# Side-chain swaps in a minibinder against a cupin domain

The target is a cupin domain-containing protein from Actinomycetota: MPDVTIKRIEEMDSLGGRFVRCRAELGVTSFGLQVYDLPPNDESIPEHAHQDMPMERANDGQEEVYIPLSGSATLIADGTEYQLDPGAMVRVGPSQTRKLITRHQPAKVLVIGGIPGKPYTAPPFTEIGAPPPAAFAP

The starting design is a minibinder of 66 residues: GSLERVLRFVKYFGNVEELLDYLEETIGYFDEYIQKKIKEFLAKKDNNTIEDFEEILFILEAYYDN

Structure prediction before any mutation:
Amino acid sequence: MPDVTIKRIEEMDSLGGRFVRCRAELGVTSFGLQVYDLPPNDESIPEHAHQDMPMERANDGQEEVYIPLSGSATLIADGTEYQLDPGAMVRVGPSQTRKLITRHQPAKVLVIGGIPGKPYTAPPFTEIGAPPPAAFAP
Amino acid sequence: GSLERVLRFVKYFGNVEELLDYLEETIGYFDEYIQKKIKEFLAKKDNNTIEDFEEILFILEAYYDN
């Protein structure tokens, strides 16, 4: 069997129908990889950063790139609104607080994260109840 | 399924009471919309559904994960 895993986004496990667990589904261990699949008028993604947060994080210092796949979302950082629609790519630095929302349109937004010069470690919550990749199914 | 995922989520904290204590301790770090969701969960105590627990798991993963 080739060391290849293919899954469609709509077939992947998601939390609340909004947080598609791409990294766990594909068995990626070296970087963050998720899709936010958001309905219209959604503010359910917490405002957060990936460094200097009040609560400890496993991947402190993670930079992220937000890549809209469909629809339209708004990323809010320090009161500035950035429009996310297909064709845009948005880098968010680790200490930048961000809030991702939707307004009149739904959106699918791919988020990729990594820590410059350091290994990625899945945070404790990312593995809870996720299905194993096909190669490791129990 | 969803029940199995929720049971593993609760076990990560030890039990439901420890999850509730964690949420009470940390609720102030979240934005206003999320605080409202967490307050609703805390108010239900033993009446939370599987879906309610999955919403909390989603919030924590979206907050901590990528």

Every structure and every effect on binding described here comes from computational prediction, not from measurement.

## The site

The binder's helix 4 lies against target L15, F19, P46 and F125, and its C-terminal tail reaches toward the target's strands to form hydrogen bonds. Helix 1 sets aromatic side chains against a hydrophobic patch made of target P124, F125 and I128. Helix 2 meets target P54 and M55, while helix 3 and the loop before it follow the target loop from E43 to E47. All swaps are in the binder, each made on the best design so far.

## I34L/A62G/N66Q

Against the target, the I34L/A62G/N66Q design is predicted to perform far worse than the starting design. Binder I34 and A62 both rest on target P46, and binder N66 hydrogen-bonds to target L33, E64 and Y120. The altered binder cannot be placed reliably. Glycine may loosen helix 4, and glutamine may be too long for the tail's hydrogen bonds, but their effects cannot be separated.

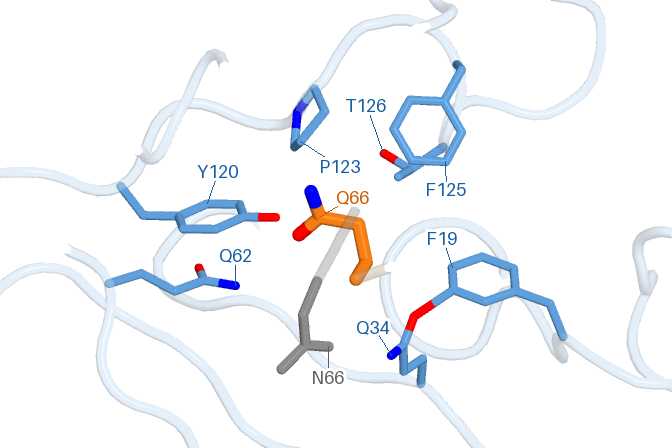
N66Q near target Q34, Q62 and Y120, with the old side chain gray, the new one orange and target residues blue. Each close-up shows one of several predicted models, with close polar atoms joined by dashes; the text goes by what most predictions agree on, which may be fewer bonds.

## E61A

The E61A design is predicted to bind the target better. In helix 4, glutamate touches target L15, F125 and T126 and forms a salt bridge with target R21. Alanine gives up that bridge and sits against target F19 and F125. Binder F9 also gains target F125, and binder A62 gains target Y36. A small, helix-favoring side chain probably suits these nonpolar surroundings better than a carboxylate, which is costly to bury. E61A is carried forward.

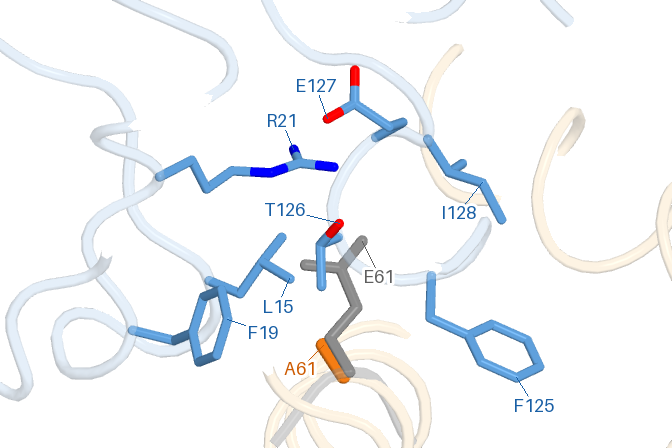
E61A among target L15, F19, R21, F125 and T126.

## F30I/D31R/Y63L

When F30I/D31R/Y63L is applied, predicted binding weakens sharply, and no dependable arrangement of the complex emerges. Beforehand, binder F30 only grazes the target, binder D31 pairs with target K99, and binder Y63 lies against target P46, H48, M53 and M55. Arginine would bring a positive charge toward the lysine, and leucine would cover less surface than tyrosine. Either could contribute to the loss.

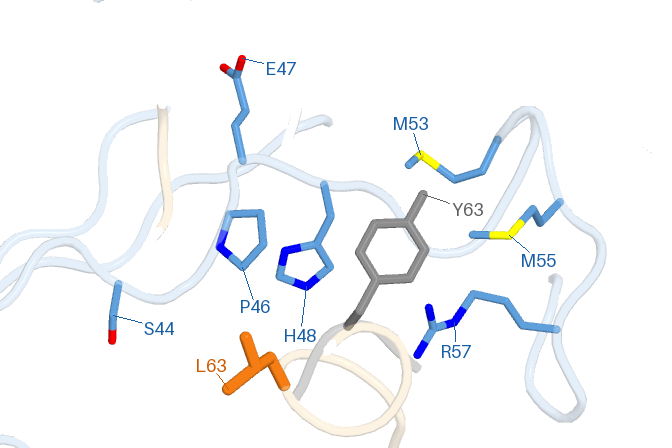
Y63L beside target P46, H48, M53 and M55.

## R5E/K11E/D65S

With R5E/K11E/D65S included, the binder is expected to outbind the best design so far. In helix 1, R5 pairs with target D13 but lies near the like charge of target R21; glutamate forms a salt bridge with that arginine instead. Binder position 11 makes no lasting contact either way.

In the tail, D65 at this stage only touches target F19. Serine keeps that contact, hydrogen-bonds to target Y36, and bonds through its backbone to target H50 and Q62. Both the charge reversal and the smaller tail residue plausibly help, though neither is tested alone. All three swaps join E61A.

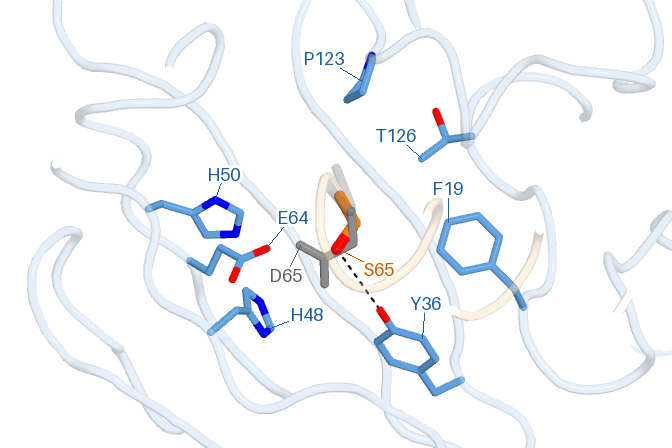
D65S with target F19, Y36 and H50.

## Y33L

The binder bearing Y33L is modelled to engage the target about as tightly as the best design so far. Tyrosine in helix 3 contacts target E43 and S44, whereas leucine reaches only E43. The ring appears dispensable, but the swap brings no clear gain and is not kept.

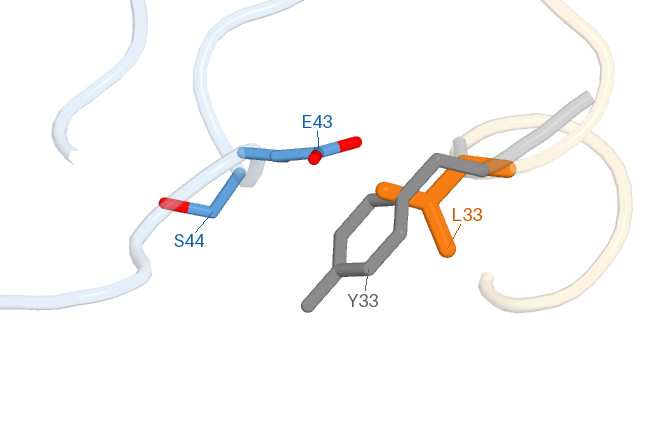
Y33L next to target E43 and S44.

## Y33D/I59P/N66D

The Y33D/I59P/N66D design is computed to fare far worse than the best design so far, with no trustworthy placement on the target. Binder I59 hardly meets the target, but proline there removes a backbone NH and probably disrupts helix 4. Binder N66 hydrogen-bonds to the backbone of target L33 and V111, and aspartate lacks its side-chain donor. Aspartate at binder position 33 might also repel target E43.

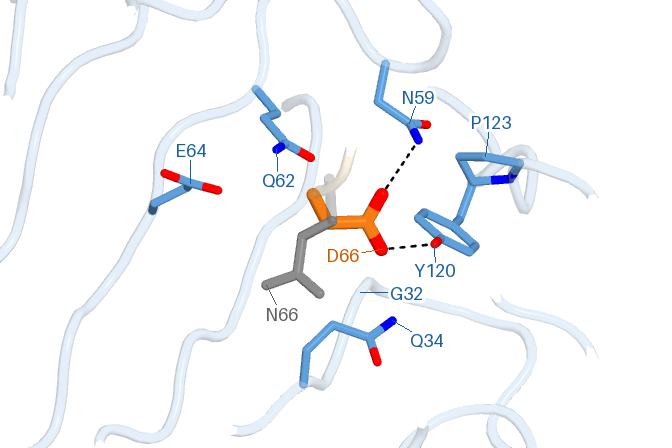
N66D near target G32, Q62, E64 and Y120.

## F30H/Y33M/Y64F

The F30H/Y33M/Y64F design is predicted to bind worse. Histidine loses the contact of binder F30 with target P46, and methionine keeps only target E43. Binder Y64 touches target M53, E56 and F125, with a backbone hydrogen bond to target N59, whereas phenylalanine contacts target M55 and R57. Binder F9 also leaves target F125 and I128, so the cost may be spread across the interface.

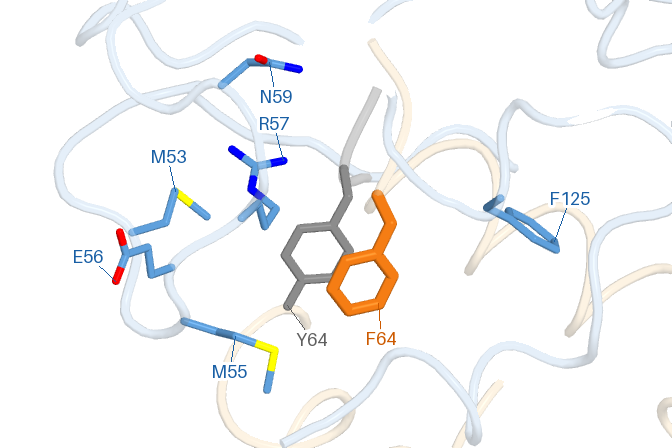
Y64F among target M53, M55, E56, R57 and F125.

## D31E

When D31E is applied, the computed hold on the target weakens. Glutamate in this binder loop preserves both the salt bridge to target K99 and the hydrogen bond to the backbone of target E47, and it adds contact with target P46. Binder Y64 loses target M53, but the contacts otherwise offer little explanation. A longer, more flexible side chain may cost more to fix in place.

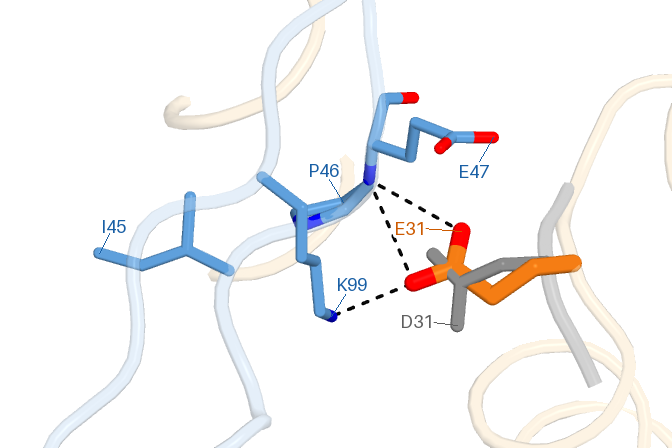
D31E with target P46, E47 and K99.

## I34S/F53I/A62S

As long as I34S/F53I/A62S is included, the binder is expected to fall far short of the best design so far. Serine at 34 nearly loses isoleucine's contacts with target S44 and P46, while serine at 62 puts a polar group against target Y36 and I45. Binder position 53 has no persistent target contact, so any effect there may come through the fold. The bridge from binder E5 to target R21 also disappears.

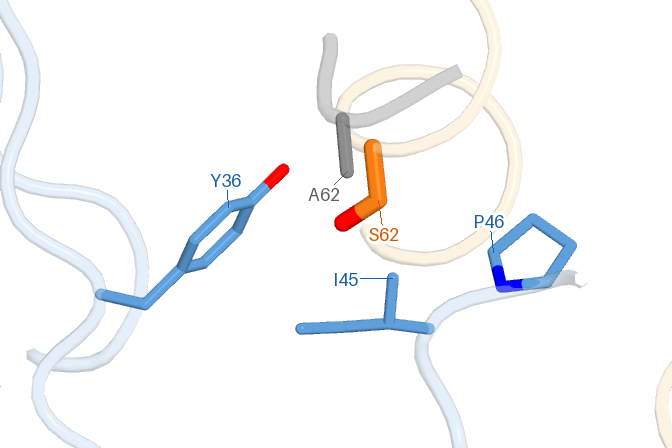
A62S beside target Y36, I45 and P46.

## F30R/E55S/L57K

The binder bearing F30R/E55S/L57K is predicted to engage the target much less tightly, and its position becomes uncertain. Binder F30 ordinarily rests on target P46, and binder L57 on target L15, F125 and I128. The swaps put positive charges at both nonpolar spots and remove the carboxylate that pairs binder E55 with target R18. Any of these could be costly.

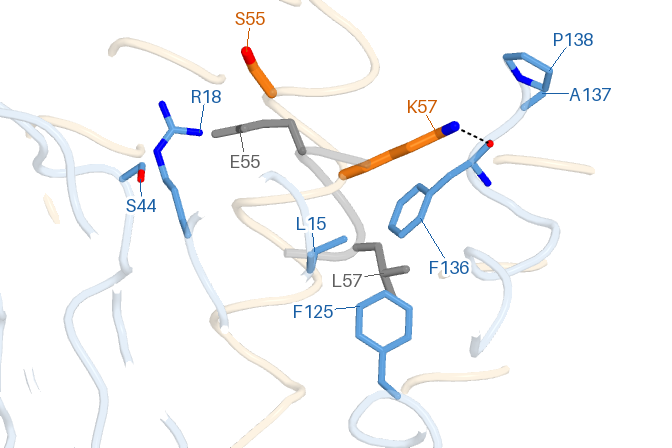
L57K and E55S near target L15, R18 and F125.

## Y12L/Y22P/Y29K

Against the target, Y12L/Y22P/Y29K is modelled to perform far worse than the best design so far. The binder shifts: position 12 leaves target P124, F125 and I128 for P132 and P138, and position 22 moves from target M55 to F136. Lysine at 29 still touches target P54. Losing an aromatic ring in helix 1 and placing proline in helix 2 could each unseat the binder.

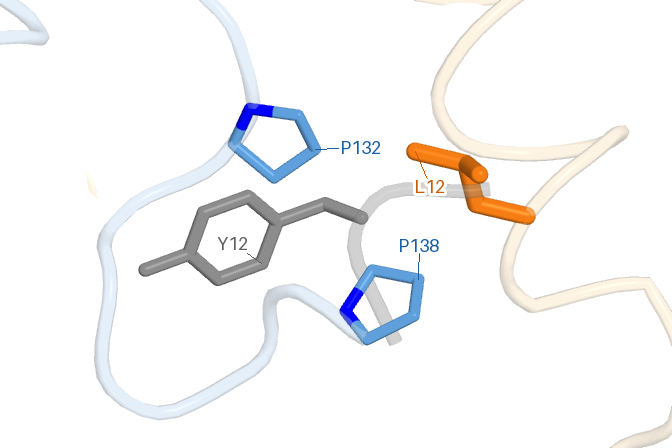
Y12L near target P132 and P138, with the old binder laid onto the new pose.

## F9M/Y22F/F58W

The F9M/Y22F/F58W design is expected to bind worse. Methionine only brushes target F125 and I128, which binder F9 covers, and position 22 similarly loosens from target M55. Tryptophan in helix 4 retains phenylalanine's neighbors, target R18, F19, Y36, S44 and I45, and adds a hydrogen bond to S44. However, binder Y12 and L57 both lose target I128, suggesting that lost packing outweighs the new bond.

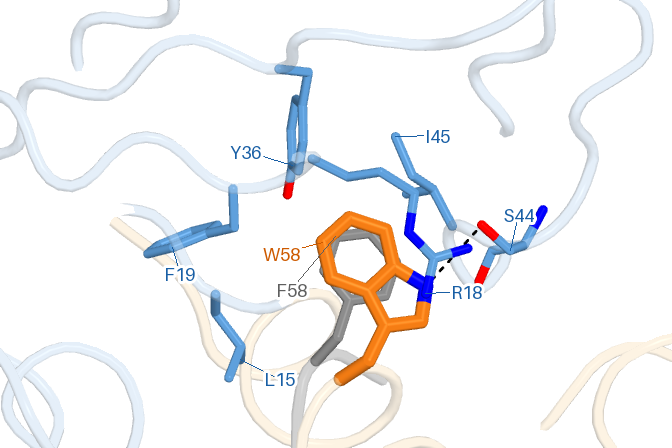
F58W among target R18, F19, Y36, S44 and I45.

## A62I

When A62I is applied, predicted binding weakens greatly. Alanine touches only target Y36, while isoleucine also reaches target F19, I45 and P46. Meanwhile binder F58 loses target Y36, and helix 1 gives up contacts with target I128 and G129. The branched side chain probably acts as a wedge, so more local contact need not mean a better fit.

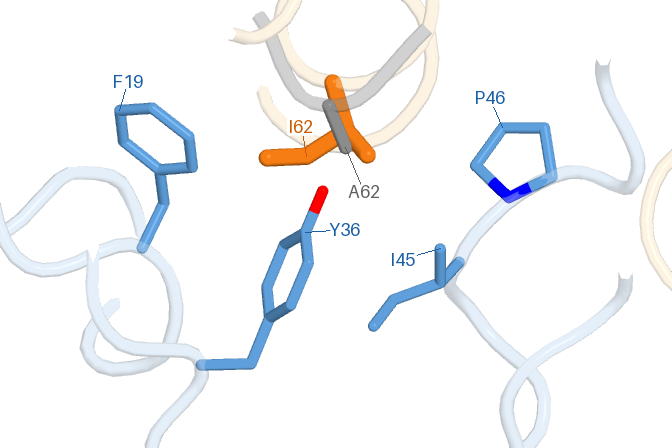
A62I against target F19, Y36, I45 and P46.

## I34T

With I34T included, the binder is predicted to track the best design so far closely. Threonine loses target S44 and only skims target P46, and binder F30 and F58 lose some packing too. Isoleucine's contacts therefore seem nonessential, at least when its replacement is also beta-branched. The swap is not carried forward.

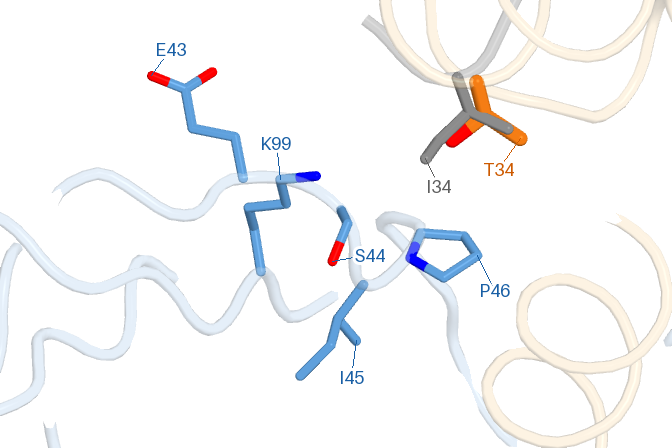
I34T alongside target S44, I45 and P46.

## F58W

The binder bearing F58W alone is computed to engage the target far less tightly than the best design so far. Tryptophan again hydrogen-bonds to target S44, and again binder L57 loses target I128 and binder A61 loses target T126. The larger ring may nudge helix 4 out of place. The contacts do not explain why this swap costs more alone than alongside F9M/Y22F.

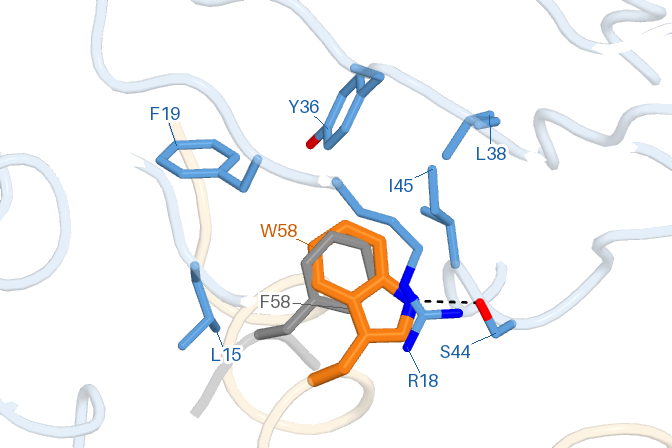
F58W with target R18, F19, Y36, L38 and S44.

## Y29K/Y33M/E54L

The Y29K/Y33M/E54L design is predicted to perform far worse against the target. Binder position 29 moves from target P54 to M55, position 33 loses target S44, and position 54 stays marginal to the interface. Farther away, binder F9 loses target F125 and I128, while binder Y12 and F13 pick up the target's C-terminal residues. This suggests a wider rearrangement that cannot be assigned to one swap.

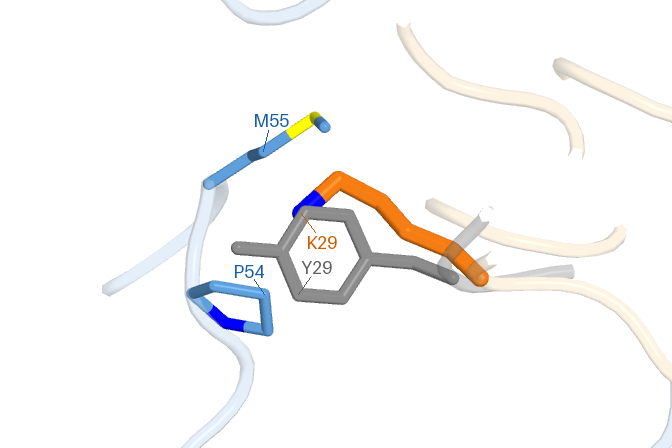
Y29K beside target P54 and M55.

## The resulting design

The best design overall carries R5E/K11E/E61A/D65S and is predicted to bind far better than the start, with a confidently modelled interface: GSLEEVLRFVEYFGNVEELLDYLEETIGYFDEYIQKKIKEFLAKKDNNTIEDFEEILFILAAYYSN

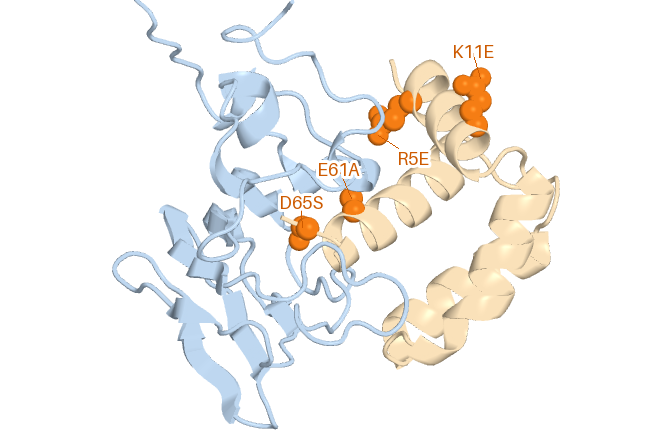
The whole complex, with the target pale blue, the binder pale orange and side chains that differ from the start as orange spheres.

## What this target wants from a binder

The predictions favor a closely seated helix 4, with phenylalanine at binder position 58 and alanines at 61 and 62. Single swaps support each choice: tryptophan at 58, glutamate at 61 and isoleucine at 62 all fare worse. Around them, binder F9, Y12, F13, L57 and L60 cover the hydrophobic patch centered on target F125, and binder Y63 and Y64 meet the loop around target M53. These roles rest on modelled contacts and, for some, on combined swaps.

Among polar positions, the predictions favor aspartate over glutamate at binder 31, facing target K99. They also favor, as part of one combined change, glutamate at 5 opposite target R21 and serine at 65 beside target Y36. Binder N66 ties the tail to the target's backbone, while positions 33 and 34 tolerate leucine and threonine respectively.

The clearest thing to avoid is extra bulk at binder 58 and 62. Combined swaps also argue, less directly, against prolines within helices, charges on nonpolar contacts and replacing the terminal asparagine.